# Minibinder variants against 8-oxoguanine DNA glycosylase/AP lyase

The target is 8-oxoguanine DNA glycosylase/AP lyase from the Bacteroidota/Chlorobiota group.

Target sequence: MKLTPKNDTLHELFERYQASKGEIQSKLAEFKNVPKEEHFYELCFCICTPQSKALHALKVVENLKTENFFLNPFDATDILRNPEHYIRFHNQKAKNLVSIQMQWSTIAHQLSLDTNAIQKRDWLSENIRGIGMEESAHFLRNIGEFGVAILDRHILKHLVELNVIDEYPVSMNRKLYLEIERKWKEFCEKVHIPMEEMDLLFWSMETGVILK

Starting binder: GLSPELQELLAQSMEELREFRALTDDSEEFSLVLKAQYEAFMEEVKKAADIDAELLERLSREARRQFRALTGAQFGAEPLAMFDEIDAEYRRRQ

All structures and binding outcomes here are computed predictions, not experimental measurements.

## Variant 1: E19H/D50F

In the binder, E19 in helix 1 hydrogen-bonds to target N91, and loop residue D50 forms salt bridges with target R153 and K157. What happens when they become histidine and phenylalanine?

Result: The calculation strongly disfavors the pair, and the starting design remains the running best. No reliable binding position emerges. Losing two negative charges may hurt, but neither mutation can be singled out.

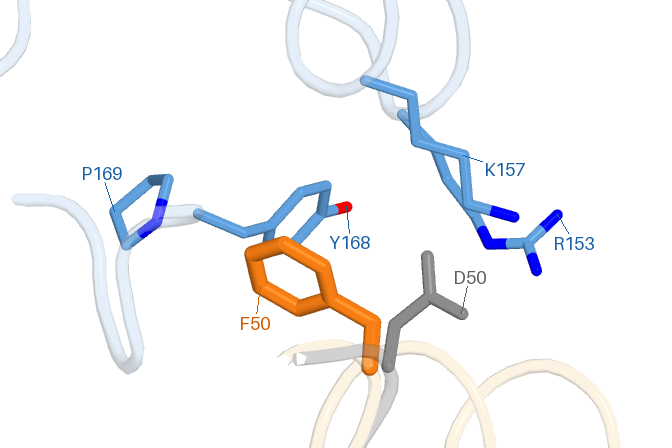
D50F overlaid on the earlier pose, with the old side chain gray, the new one orange, and target R153, K157, Y168 and P169 blue. Only one of the repeated predictions is pictured each time, with dashes for its possible hydrogen bonds; the description keeps to bonds found in a majority of the models.

## Variant 2: E16L

Binder E16, in helix 1, hydrogen-bonds to target Y86 and the backbone of target F89, and also rests against F89. How does nonpolar leucine fare here?

Result: E16L is expected to be a much weaker binder and is dropped. Its placement is uncertain, plausibly because leucine's side chain can make neither hydrogen bond.

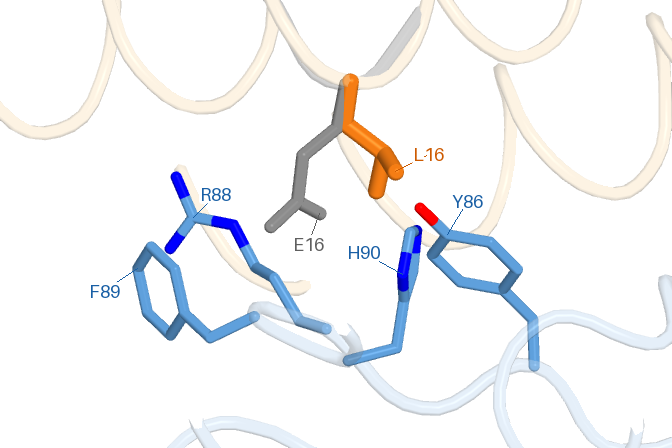
E16L overlaid on the earlier pose, with target Y86, R88, F89 and H90.

## Variant 3: E29L

Binder E29, in helix 2, lies against target P83. Does leucine suit that nonpolar ring?

Result: E29L is heavily disfavored and set aside. With no dependable complex to inspect, crowding by the branched side chain is only a possibility.

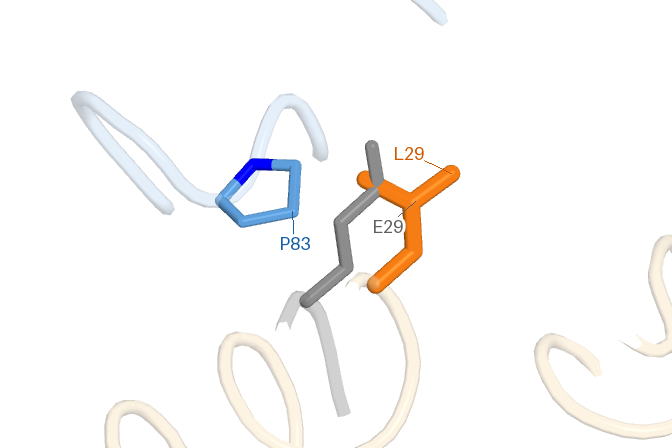
E29L beside target P83.

## Variant 4: E16V

What if compact valine replaces binder E16, the hydrogen-bonding partner of target Y86 and F89?

Result: Predicted binding is far weaker, so E16 stays. The variant finds no convincing position. Valine lacks the carboxylate and is a poorer helix former, and either could matter.

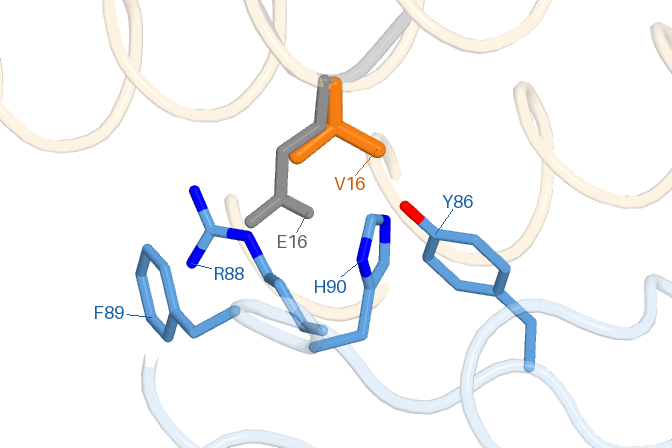
E16V overlaid on the earlier pose, near target Y86, R88, F89 and H90.

## Variant 5: E16F/Q37W

Binder Q37, in helix 2, lies against target Y86 and R88 and hydrogen-bonds to both, while binder E16 bonds to Y86 and F89. How do phenylalanine at 16 and tryptophan at 37 fare beside this partly aromatic loop?

Result: The pair is strongly disfavored and is not kept. Its contacts are uncertain. Lost hydrogen bonds or added bulk at either position could be responsible.

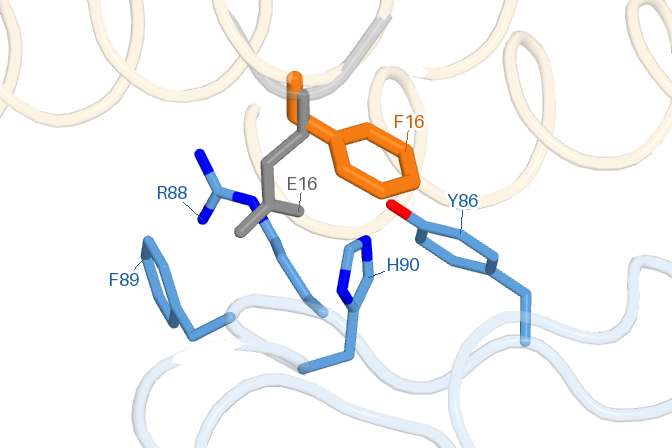
E16F overlaid on the earlier pose, with target Y86, R88, F89 and H90.

## Variant 6: E16D

Aspartate has the charge of binder E16 on a side chain one carbon shorter. How does it serve against target Y86 and F89?

Result: E16D is expected to bind much more weakly and is discarded. It cannot be placed reliably, suggesting that reach matters and charge alone is insufficient.

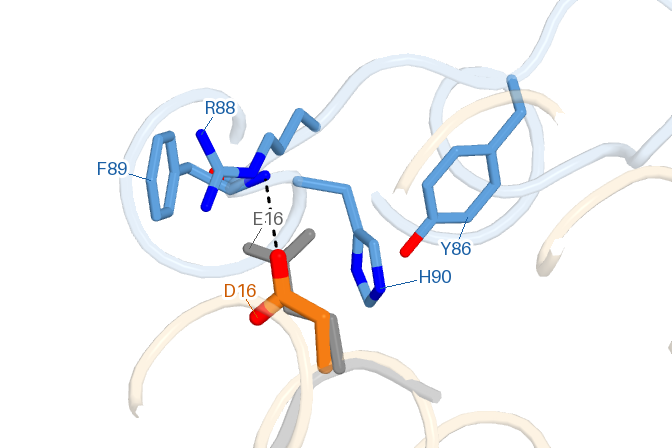
E16D with target Y86, R88, F89 and H90.

## Variant 7: E19M

Binder E19 hydrogen-bonds to target N91. What does flexible, nonpolar methionine do in its place?

Result: The calculation disfavors E19M by a wide margin, leaving the starting design as the running best. The binding arrangement is unresolved, but a polar group probably matters here.

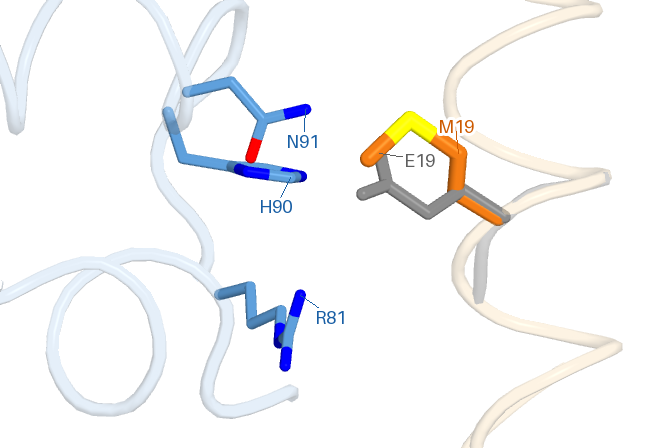
E19M overlaid on the earlier pose, with target R81, H90 and N91.

## Variant 8: E29A

What follows from trimming binder E29, which touches target P83, to alanine?

Result: E29A is expected to be a much stronger binder and becomes the running best. A29 still touches P83, although binder K35 now sits near the like-charged target K53. A small side chain may let helix 2 settle more snugly. Removing charge cannot be the whole explanation, since leucine does that too.

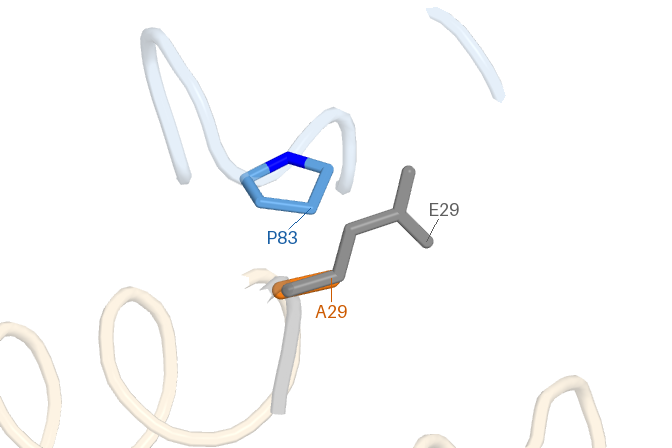
E29A beside target P83.

## Variant 9: V33H

Binder V33, in helix 2, nestles against target P83 and Y86. How does histidine compare?

Result: V33H is strongly disfavored relative to the running best and is dropped. No trustworthy complex is predicted. A larger, polar ring probably fits poorly against these two target rings.

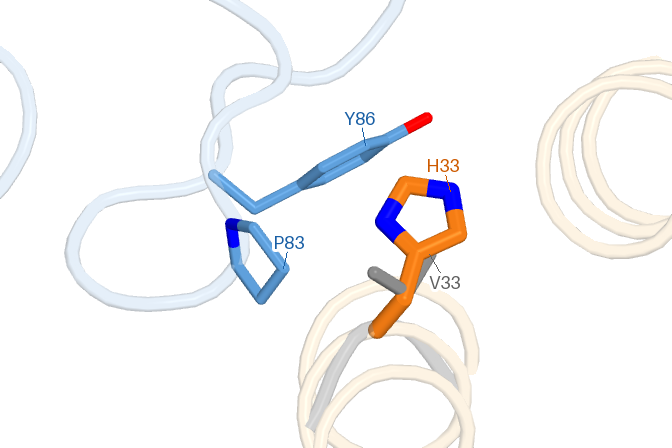
V33H overlaid on the earlier pose, with target P83 and Y86.

## Variant 10: F20I/E44R

Binder F20 in helix 1 touches target P83, and binder E44 in helix 2 touches target Q51. What do isoleucine at 20 and arginine at 44 change?

Result: Much weaker binding is expected, and neither mutation is kept. The binder's position is unclear. Altered packing or the charge reversal could be responsible, and the pair does not separate them.

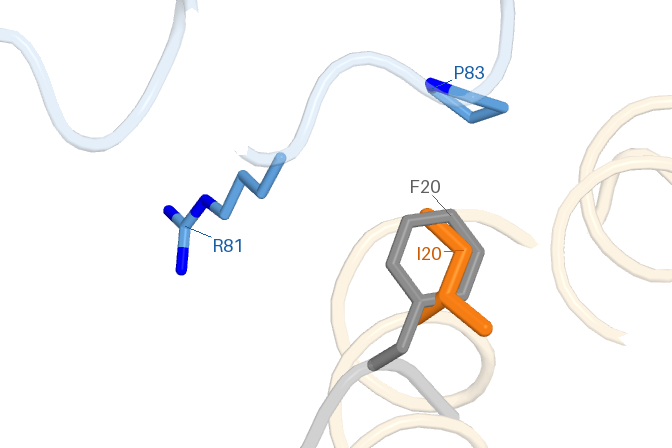
F20I with target R81 and P83.

## Variant 11: E16P

How does the binder respond to proline in place of E16, which links helix 1 to target Y86 and F89?

Result: E16P is heavily disfavored and is rejected. It has no well-defined placement. Proline removes the hydrogen-bonding side chain and may also kink the helix.

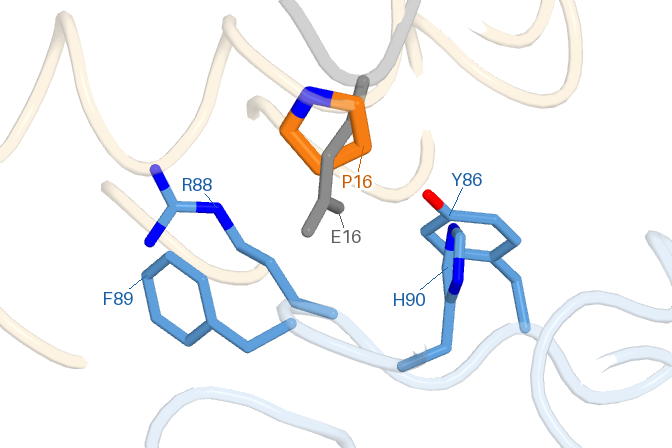
E16P overlaid on the earlier pose, near target Y86, R88, F89 and H90.

## Variant 12: D50L

In the running best, binder D50 only grazes target K157 and Y168. What does leucine do in this loop?

Result: Predicted binding is essentially unchanged, so D50 is retained. L50 packs against both target residues, but the fuller contact brings no evident benefit.

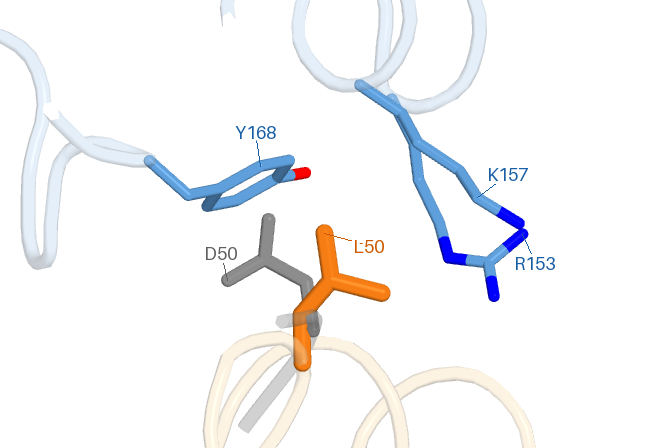
D50L with target R153, K157 and Y168.

## Variant 13: E16A

Alanine is small and suits helices. What happens when it replaces binder E16 beside target Y86 and F89?

Result: E16A is expected to be a far weaker binder, and E16 stays. The complex is again uncertain. Since alanine should neither crowd the site nor disrupt the helix, lost glutamate contacts are the likeliest cause.

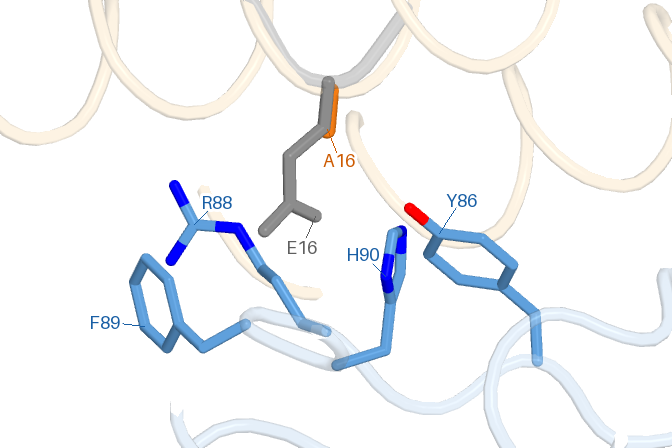
E16A overlaid on the earlier pose, with target Y86, R88, F89 and H90.

## Variant 14: E19Q

In the running best, binder E19 forms a salt bridge with target R81 and a hydrogen bond with target N91. How does neutral glutamine compare?

Result: The calculation disfavors E19Q, so it is not kept. Q19 holds the hydrogen bond but loses the salt bridge, and binder K47 loses contact with target R153. The negative charge therefore appears useful.

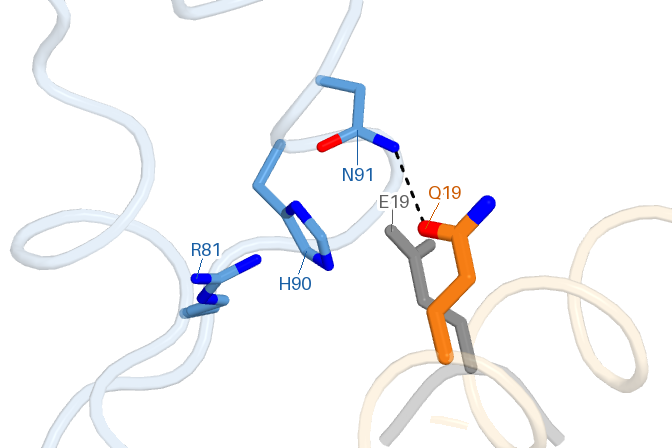
E19Q with target R81, H90 and N91.

## Variant 15: L9S/F20T

In binder helix 1, the L9 backbone hydrogen-bonds to target R88, and F20 rests on target P83. What happens with serine at 9 and threonine at 20?

Result: The pair is favored by the calculation and joins E29A in the running best. S9 keeps the backbone bond and adds another hydrogen bond to R88, while T20 has no consistent target contact. Binder E16 shifts its packing from target F89 to Y86, and binder E19 switches its hydrogen bond from target N91 to H90. The added bond may help, but neither mutation is tested alone.

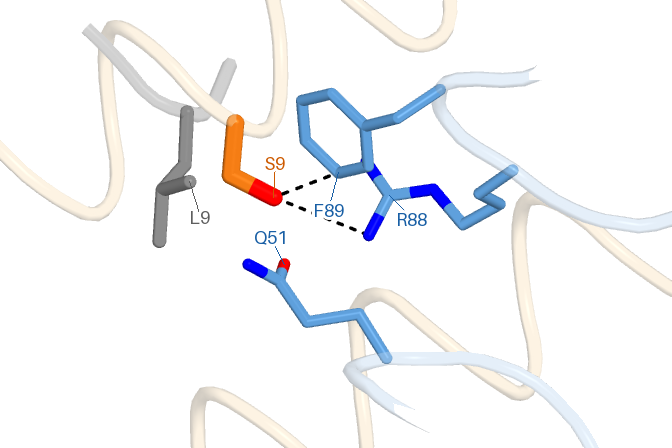
L9S with target Q51, R88 and F89.

## Variant 16: K46F

Binder K46, in helix 2, lies against target R153, bringing two positive charges together. What does uncharged phenylalanine change?

Result: The calculation shows no clear preference, and K46 stays. F46 also contacts R153, so the like-charge pairing may cost little.

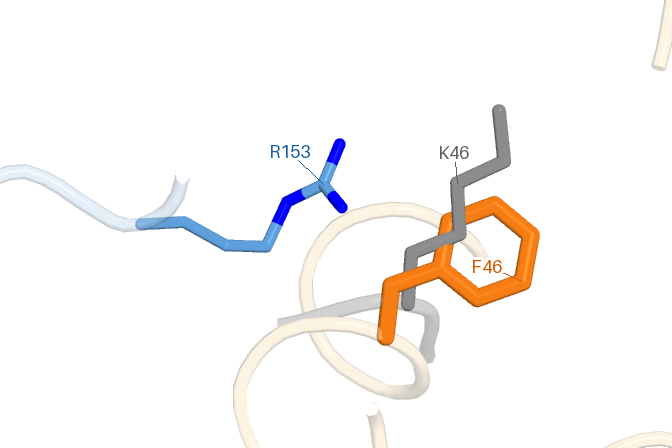
K46F beside target R153.

## Variant 17: D50G

Binder D50 now forms a salt bridge with target R153 and touches target Y168. What if glycine removes its side chain?

Result: D50G is expected to be a stronger binder and is carried forward. G50 merely brushes Y168 and makes no salt bridge, so the contacts do not explain the gain. Glycine's backbone freedom may ease the loop's shape.

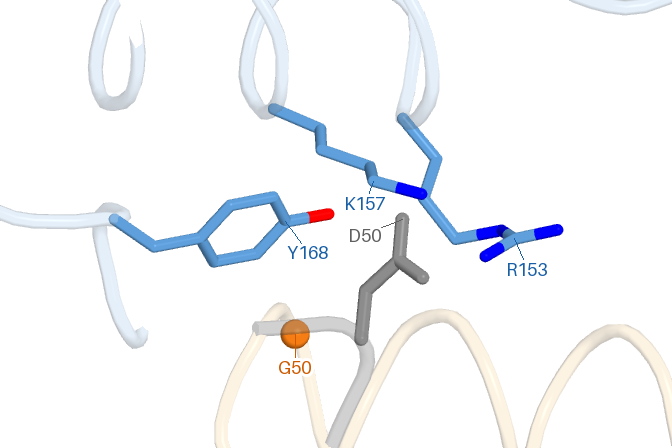
D50G with target R153, K157 and Y168.

## Variant 18: A29V

Binder A29 sits against target P83. How does the somewhat larger valine fit?

Result: A29V is strongly disfavored, and alanine stays. No reliable placement is found. As with leucine, branching may crowd P83, whereas the original glutamate could perhaps bend away.

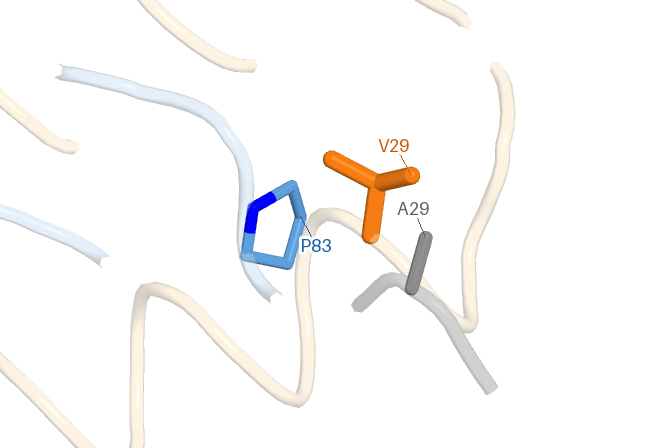
A29V beside target P83.

## The overall best design

The best design carries L9S/F20T/E29A/D50G. It is expected to be a much stronger binder than the start, and its interface is predicted with confidence.

Final sequence: GLSPELQESLAQSMEELRETRALTDDSEAFSLVLKAQYEAFMEEVKKAAGIDAELLERLSREARRQFRALTGAQFGAEPLAMFDEIDAEYRRRQ

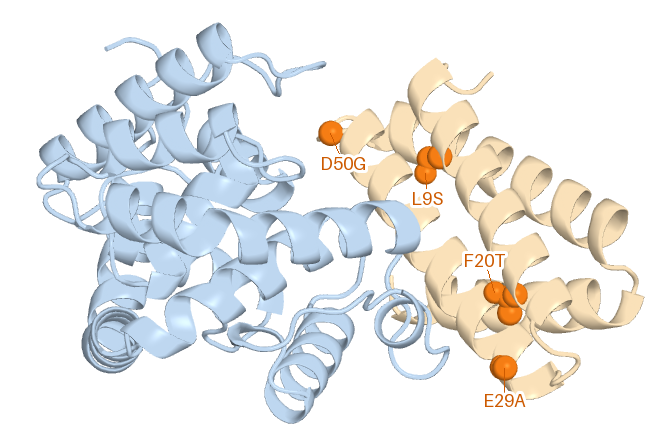
The whole final complex, with the target pale blue, the binder pale orange, and side chains that differ from the start as orange spheres.

## What this target wants from a binder

The predictions favor two helices gripping the target's R81–H90 stretch. On binder helix 1, they favor glutamate at 16, reaching target Y86 and the F89 backbone, and at 19, pairing with target R81. Serine at 9, which bonds to target R88, and threonine at 20 are favored as a pair.

On binder helix 2, they favor small alanine at 29 against target P83 and nonpolar valine at 33 against target P83 and Y86. Binder Q37 hydrogen-bonds to target Y86 and R88, though it is never changed alone.

In the binder's loop, glycine is preferred at 50, while the untested I51 packs against target K157, V160 and Y168. Nonpolar swaps at binder positions 46 and 50 (K46F, D50L) bring no predicted gain.

The predictions argue against replacing binder E16, even with aspartate, neutralizing position 19, putting branched side chains at 29, or introducing histidine at 33.